The starting design was a 122-residue nanobody set against a ThiamineS protein from Desulfurococcus.

Target sequence: MIKVKVVFIGIIAEAIGTHIEEYSIQENTRLNELLDVIAEKHPFLQEILRNIPLINTYVNGRHVDLNHVLEDNDEVIIAPPFFEGG

Starting nanobody: QVQLQESGGGLVQAGGSLRLSCAKSGRGYIILTWGWFRQAPGKEREFVAAIFWGNDSTNYADSVKGRFTILRDKGMNTAYLQMNSLEPEDTAVYYCAASARSTLTGEDVHFWGQGTQVTVSS

All three binder CDR loops reached the target. In CDR1, I30 lay against the target's Y58, G61 and I77, L32 covered its V7 and I77, Y29 met its G61 and R62, and R27 formed a salt bridge with its E84. In CDR2, F52 rested on the target's V7 and I20, while G54 and N55 met its H19. CDR3 made a polar patch, with both R101 and S102 engaging the target's E75.

Residues are numbered sequentially along each chain, without an antibody numbering scheme. The structures and outcomes here are all computed, and experiments might tell a different story. Each round made one or more swaps in the incumbent, the best design up to that point, and was judged against it.

## Round 1: S102Y

The binder's S102, in CDR3, hydrogen-bonded to the target's strand residue E75 through both backbone and side chain. Swapping it for tyrosine brought a predicted loss. The variant could not be placed reliably on the target, so its contacts are unknown. Tyrosine keeps a hydroxyl but holds it at the far end of a bulky ring, probably a poor substitute for serine's short reach.

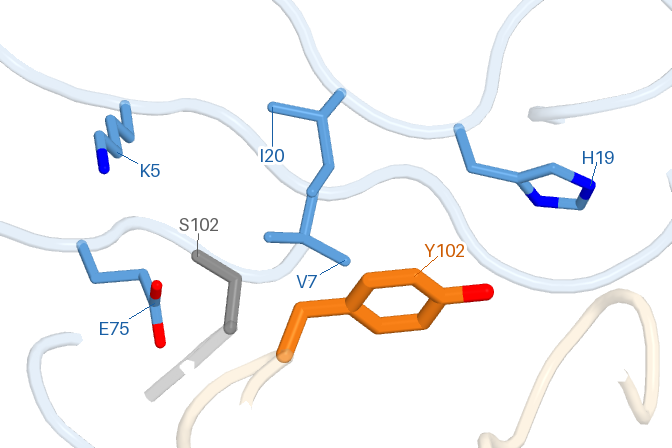
S102Y near the target's K5, I20 and E75, with the old side chain in gray, the new one in orange and target residues in blue. Throughout, dashed lines are the polar contacts of just the one model drawn; some don't hold up in repeat predictions, and the text doesn't count them.

## Round 2: I30V+G54V

In CDR1, I30 touched the target's Y58, G61 and I77 and shared a backbone hydrogen bond with G61. In CDR2, G54 offered only a backbone hydrogen bond to the target's H19. The predicted effect of making both valine was strongly positive, and this variant became the incumbent.

V30 kept the isoleucine's contacts and added the target's F83 and G85. V54 traded the hydrogen bond for side-chain contact with the target's V7, I9 and H19, although the binder's F52 slipped off I20. Both valines plausibly improved the fit to nonpolar surface, but this round could not divide the credit.

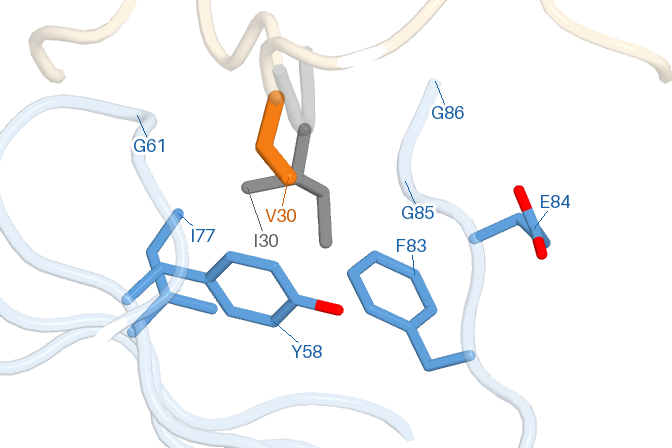
I30V among the target's Y58, G61, I77, F83 and G85.

## Round 3: V30T+A100H

V30 sat among the target's Y58, G61, I77, F83 and G85, while A100 in CDR3 leaned on the target's loop residue N60. Together, threonine and histidine were predicted to be harmful.

H100 reached both N60 and G61, but T30 held on to G61 alone, and the binder's Y29 lost touch with that glycine. Threonine is shaped like valine with a hydroxyl in place of a methyl, which may suit these nonpolar surroundings badly. The histidine could also have contributed.

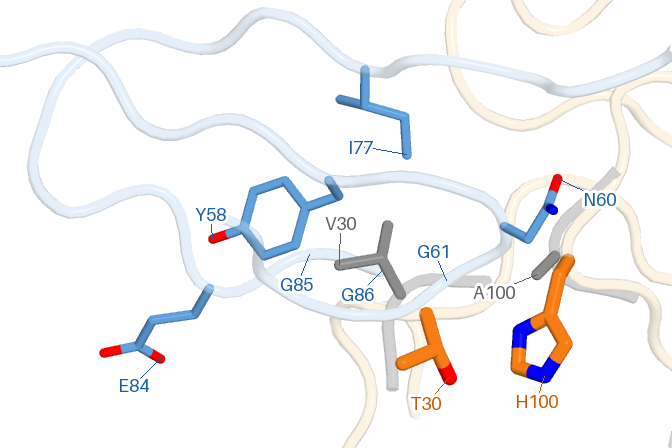
V30T+A100H beside the target's Y58, N60, G61 and I77.

## Round 4: I31H

I31, in CDR1, only grazed G86 at the end of the target chain. Histidine here produced a large predicted loss and left the binding arrangement uncertain. So faint a contact does not explain the result. Perhaps position 31 affects the shape of the loop that presents V30 and L32.

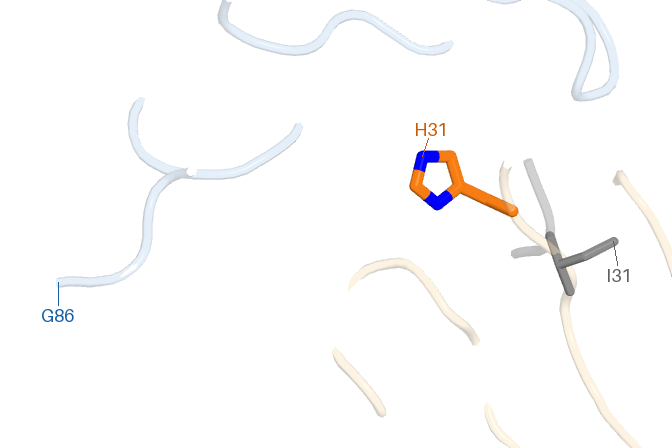
I31H next to the target's G86.

## Round 5: S102D

This swap put aspartate in place of the serine that hydrogen-bonded to the target's E75. The predicted effect was strongly negative, and no dependable complex emerged. Aspartate's charged side chain cannot donate a hydrogen bond as serine's does, and it would probably be repelled by the glutamate.

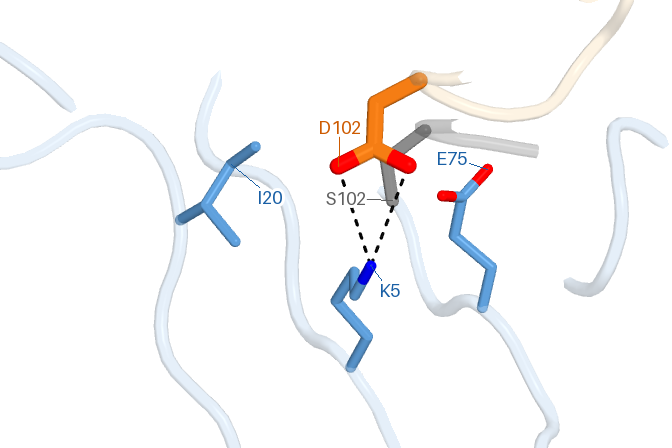
S102D with the target's K5, I20 and E75.

## Round 6: I31M+A100G

The binder's I31 skimmed the target's G86, and its A100 touched N60. Methionine and glycine were predicted to be harmless, with no real gain, so the incumbent stayed.

M31 found no lasting partner, while G100 made a backbone hydrogen bond with the target's G61. The binder's M76 picked up the target's F83, and its R101 and H110 settled against N60. Meanwhile V30 lost its packing against G61, F52 left V7 and V54 left I9. The gains and losses apparently cancelled.

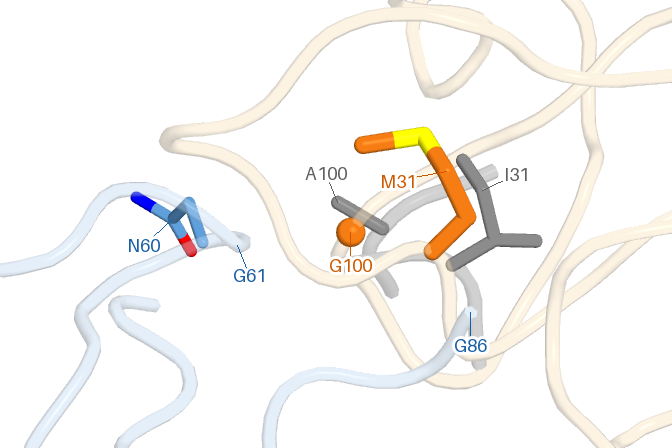
I31M+A100G with the target's N60, G61 and G86.

## Round 7: V30N+I31L

These neighboring swaps replaced the valine nestled by the target's Y58, I77 and F83 and the isoleucine that brushed G86. A large predicted loss followed.

N30 kept Y58, F83 and the backbone bond to G61, but no longer packed against G61, I77 or G85. L31 gained closer contact and a backbone hydrogen bond with G86. As in round 3, a polar residue at position 30 came with thinner packing, a likely cause of the loss, though neither swap was tested alone.

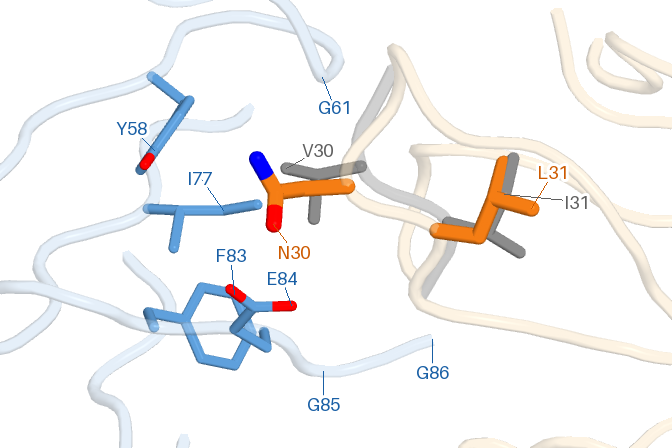
V30N+I31L near the target's Y58, G61, I77, F83 and G86.

## Round 8: I31E+R101L

I31 had only its light touch on the target's G86. R101, in CDR3, lay along the target's E75, formed a salt bridge with it, and hydrogen-bonded to N60 and the backbone of N73. The pair of swaps was predicted to be very harmful.

E31 had no consistent contact, and L101 still lay against E75 but made none of the polar bonds. Losing those bonds, adding a charge to CDR1, or both could account for the result.

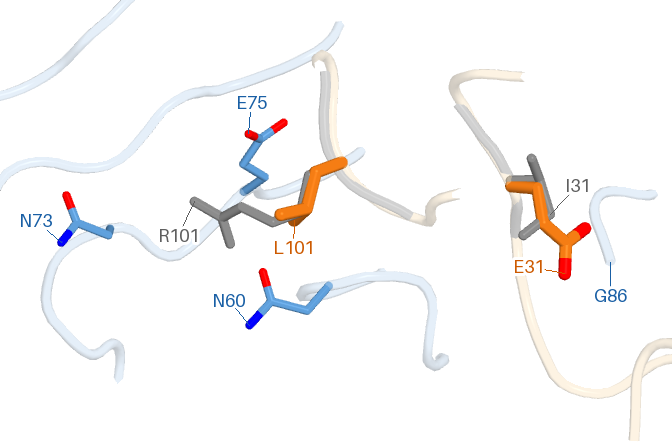
I31E+R101L with the target's N60, N73, E75 and G86.

## Round 9: R101N

Here the binder's arginine changed alone, again from its place among the target's N60, N73 and E75. The predicted effect was negative. N101 still touched E75, but the salt bridge and hydrogen bonds were gone. The short amide seems to have offered nothing to replace them, either in bonding or in surface covered.

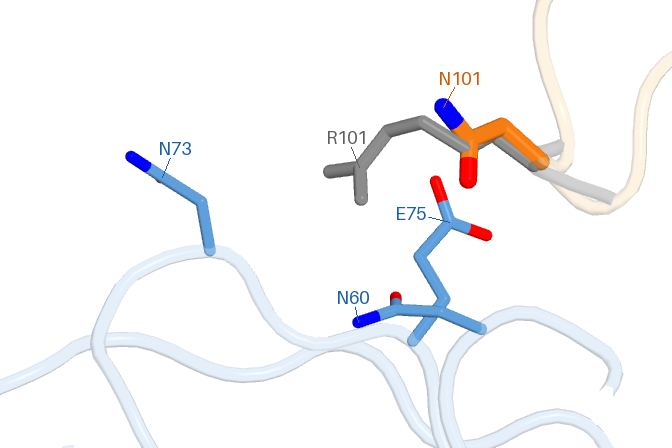
R101N beside the target's N60, N73 and E75.

## Round 10: W53V+V54R

In CDR2, W53 rested against the target's F83, and V54 against V7, I9 and H19. Changing both gave a large predicted loss, with no trustworthy placement of the binder. One swap removed a broad aromatic surface and the other brought a long, charged side chain to a largely nonpolar patch. Either might have been enough.

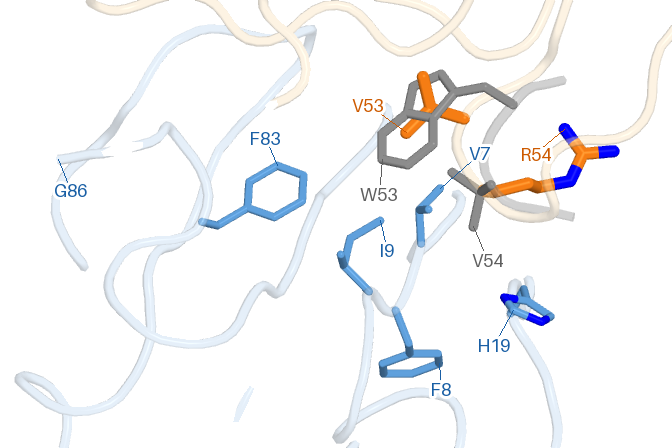
W53V+V54R near the target's V7, I9, H19 and F83.

## Round 11: G28S

G28, in CDR1, had only a glancing contact with the target's G61. Serine was predicted to be harmful. Its contact was just as marginal, so the interface gave no explanation. Glycine can adopt backbone angles that other residues find costly, and the loop may have needed that freedom.

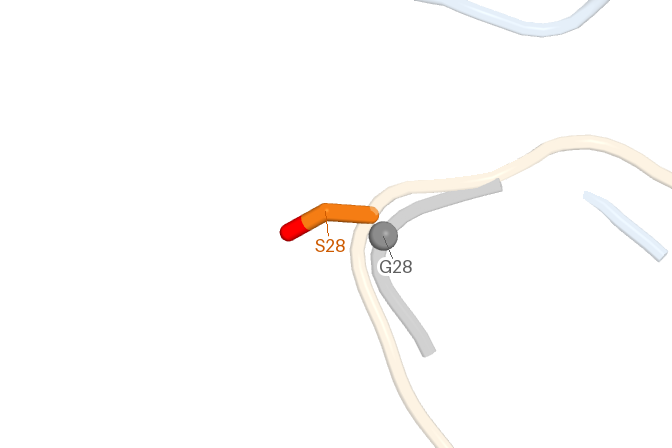
G28S, with no target residue close enough to be drawn.

## Round 12: A100V

The binder's A100 touched the target's N60 with its lone methyl group. Valine delivered a predicted gain and was carried forward in a new incumbent.

V100 covered both N60 and G61. Nearby, the binder's Y29 gave up its contact with G61 and formed hydrogen bonds to the target's R62 and the backbone of G86. A little more nonpolar bulk probably fitted this loop better. Histidine had reached the same residues in round 3, but any benefit there could have been masked by V30T.

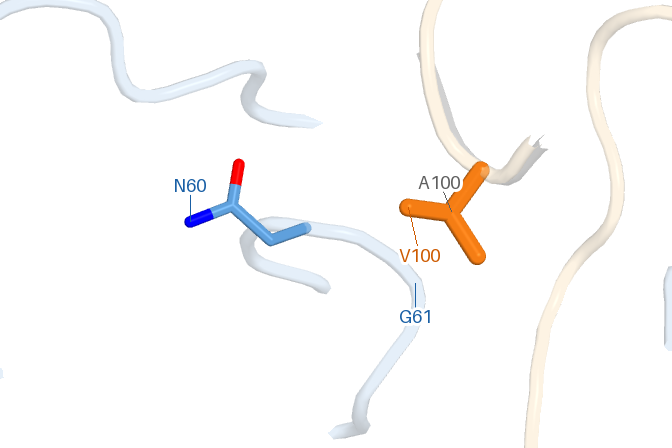
A100V against the target's N60 and G61.

## Round 13: Y29R+R101F

Y29 lay against the target's R62 and hydrogen-bonded to it and to the backbone of G86. R101 had its salt bridge and packing with E75 and a hydrogen bond to the backbone of N73. The predicted effect was positive, and both swaps entered the incumbent.

R29 hydrogen-bonded to the backbone of the target's N60 and lay along G61 and R62, despite bringing its positive charge close to that of R62. F101 rested on E75, and the binder's F52 regained the target's I20. The salt bridge was therefore dispensable in this setting. A broad ring may compensate where leucine and asparagine did not, or R29 may have paid for a loss at position 101.

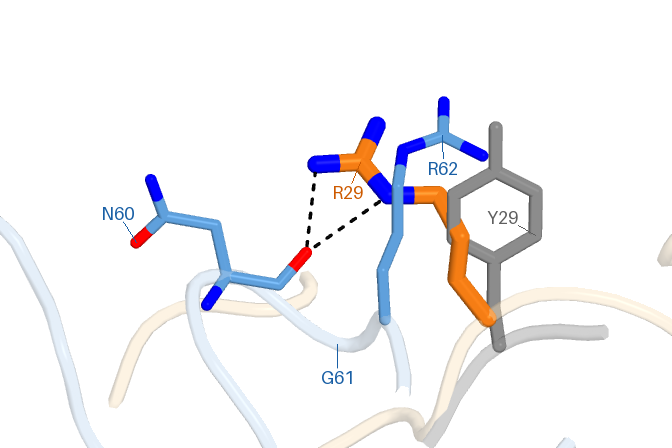
Y29R beside the target's N60, G61 and R62.

## Round 14: L32K

L32, in CDR1, spanned the target's strand residues V7 and I77. With lysine came a large predicted loss, and the binder's position could no longer be established. Burying a charge against these hydrocarbon side chains would cost it its water, the likely problem.

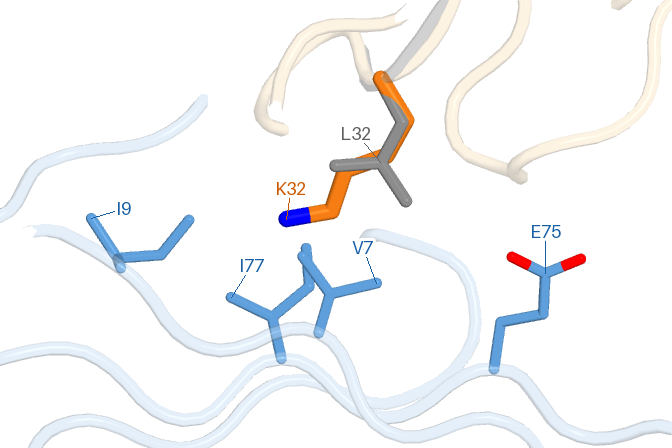
L32K laid onto the earlier design's pose, near the target's V7, I9, E75 and I77.

## Round 15: V54G

This swap restored the original glycine where the binder's V54 touched the target's V7, I9 and H19. It was predicted to be very harmful. G54 recovered its backbone hydrogen bond to H19 but had no side chain to cover the patch. This isolated the value of V54 and suggested that it supplied at least part of the gain in round 2.

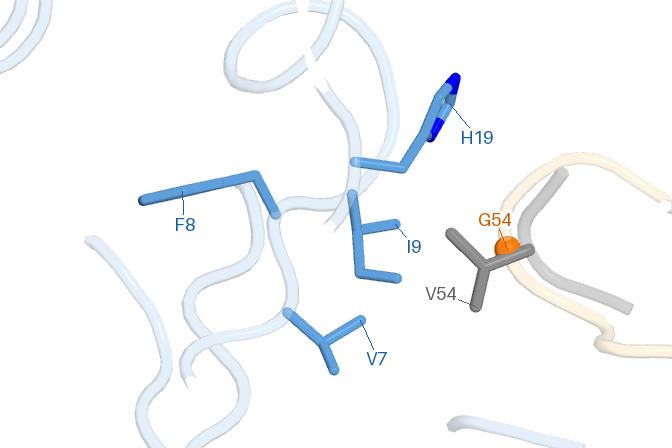
V54G with the target's V7, F8, I9 and H19.

## Round 16: V30L+S102N

V30 occupied the site lined by the target's Y58, G61, I77, F83 and G85, and S102 hydrogen-bonded to E75. The predicted effect was strongly negative, and the complex was too uncertain to read. Leucine branches farther from the backbone than valine or isoleucine and may have fitted poorly. Asparagine, like the other replacements for S102, is larger than serine. The blame could not be assigned to either.

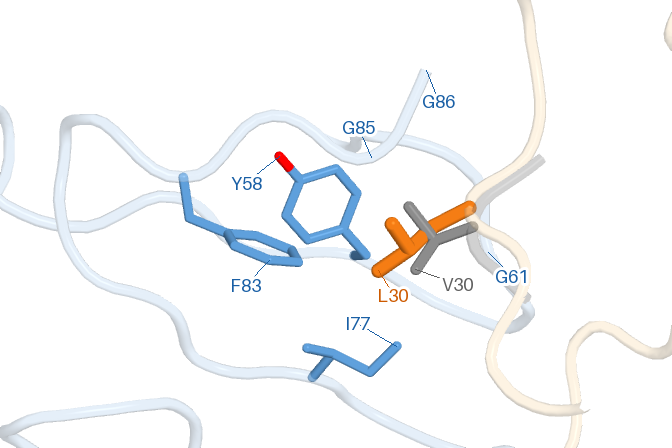
V30L among the target's Y58, G61, I77 and F83.

## Round 17: F52D

The binder's F52, in CDR2, lay over the target's V7 and I20. Aspartate caused a large predicted loss. D52 made no stable contact, and its neighbors suffered too: V54 lost the target's I9 and N55 lost H19. The ring probably both covered nonpolar surface and helped to seat the rest of CDR2.

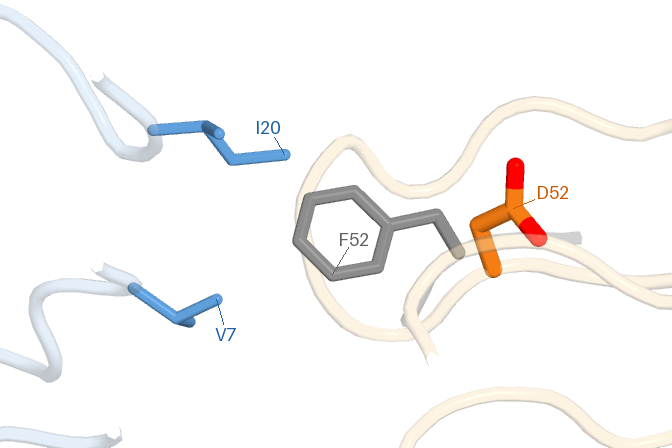
F52D near the target's V7 and I20.

## The final design

The best design was the incumbent from round 13, carrying Y29R+I30V+G54V+A100V+R101F. It represented a large predicted gain over the start, and its interface was modelled with confidence.

Final nanobody: QVQLQESGGGLVQAGGSLRLSCAKSGRGRVILTWGWFRQAPGKEREFVAAIFWVNDSTNYADSVKGRFTILRDKGMNTAYLQMNSLEPEDTAVYYCAASVFSTLTGEDVHFWGQGTQVTVSS

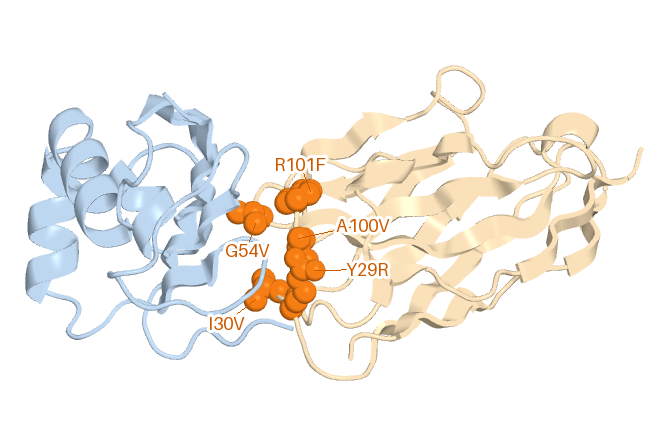
The whole final complex, with the target in pale blue, the binder in pale orange and the side chains that differ from the start as orange spheres.

## What this target wants

The predictions favored nonpolar cover for the target's strand residues V7, I9, I20, Y58 and I77. The binder's L32, F52 and V54 carried much of it, and the evidence for each came from a single swap. Valine at binder position 30 combined close packing with a backbone bond to the target's G61, while W53 met the target's F83, though neither position was tested alone.

Around the target's N60–R62 loop, the predictions favored valine over alanine at binder position 100. R29 and F101 were favored as a pair. Beside the target's E75, serine at position 102 outperformed every variant that replaced it.

The changes to avoid, on these predictions, were charges at binder positions 32 and 52, loss of the side chain at 54, larger or acidic residues at 102, asparagine at 101, and probably polar residues at 30. G28 and I31 also called for caution: they hardly met the target, yet a single swap at either was predicted to weaken binding.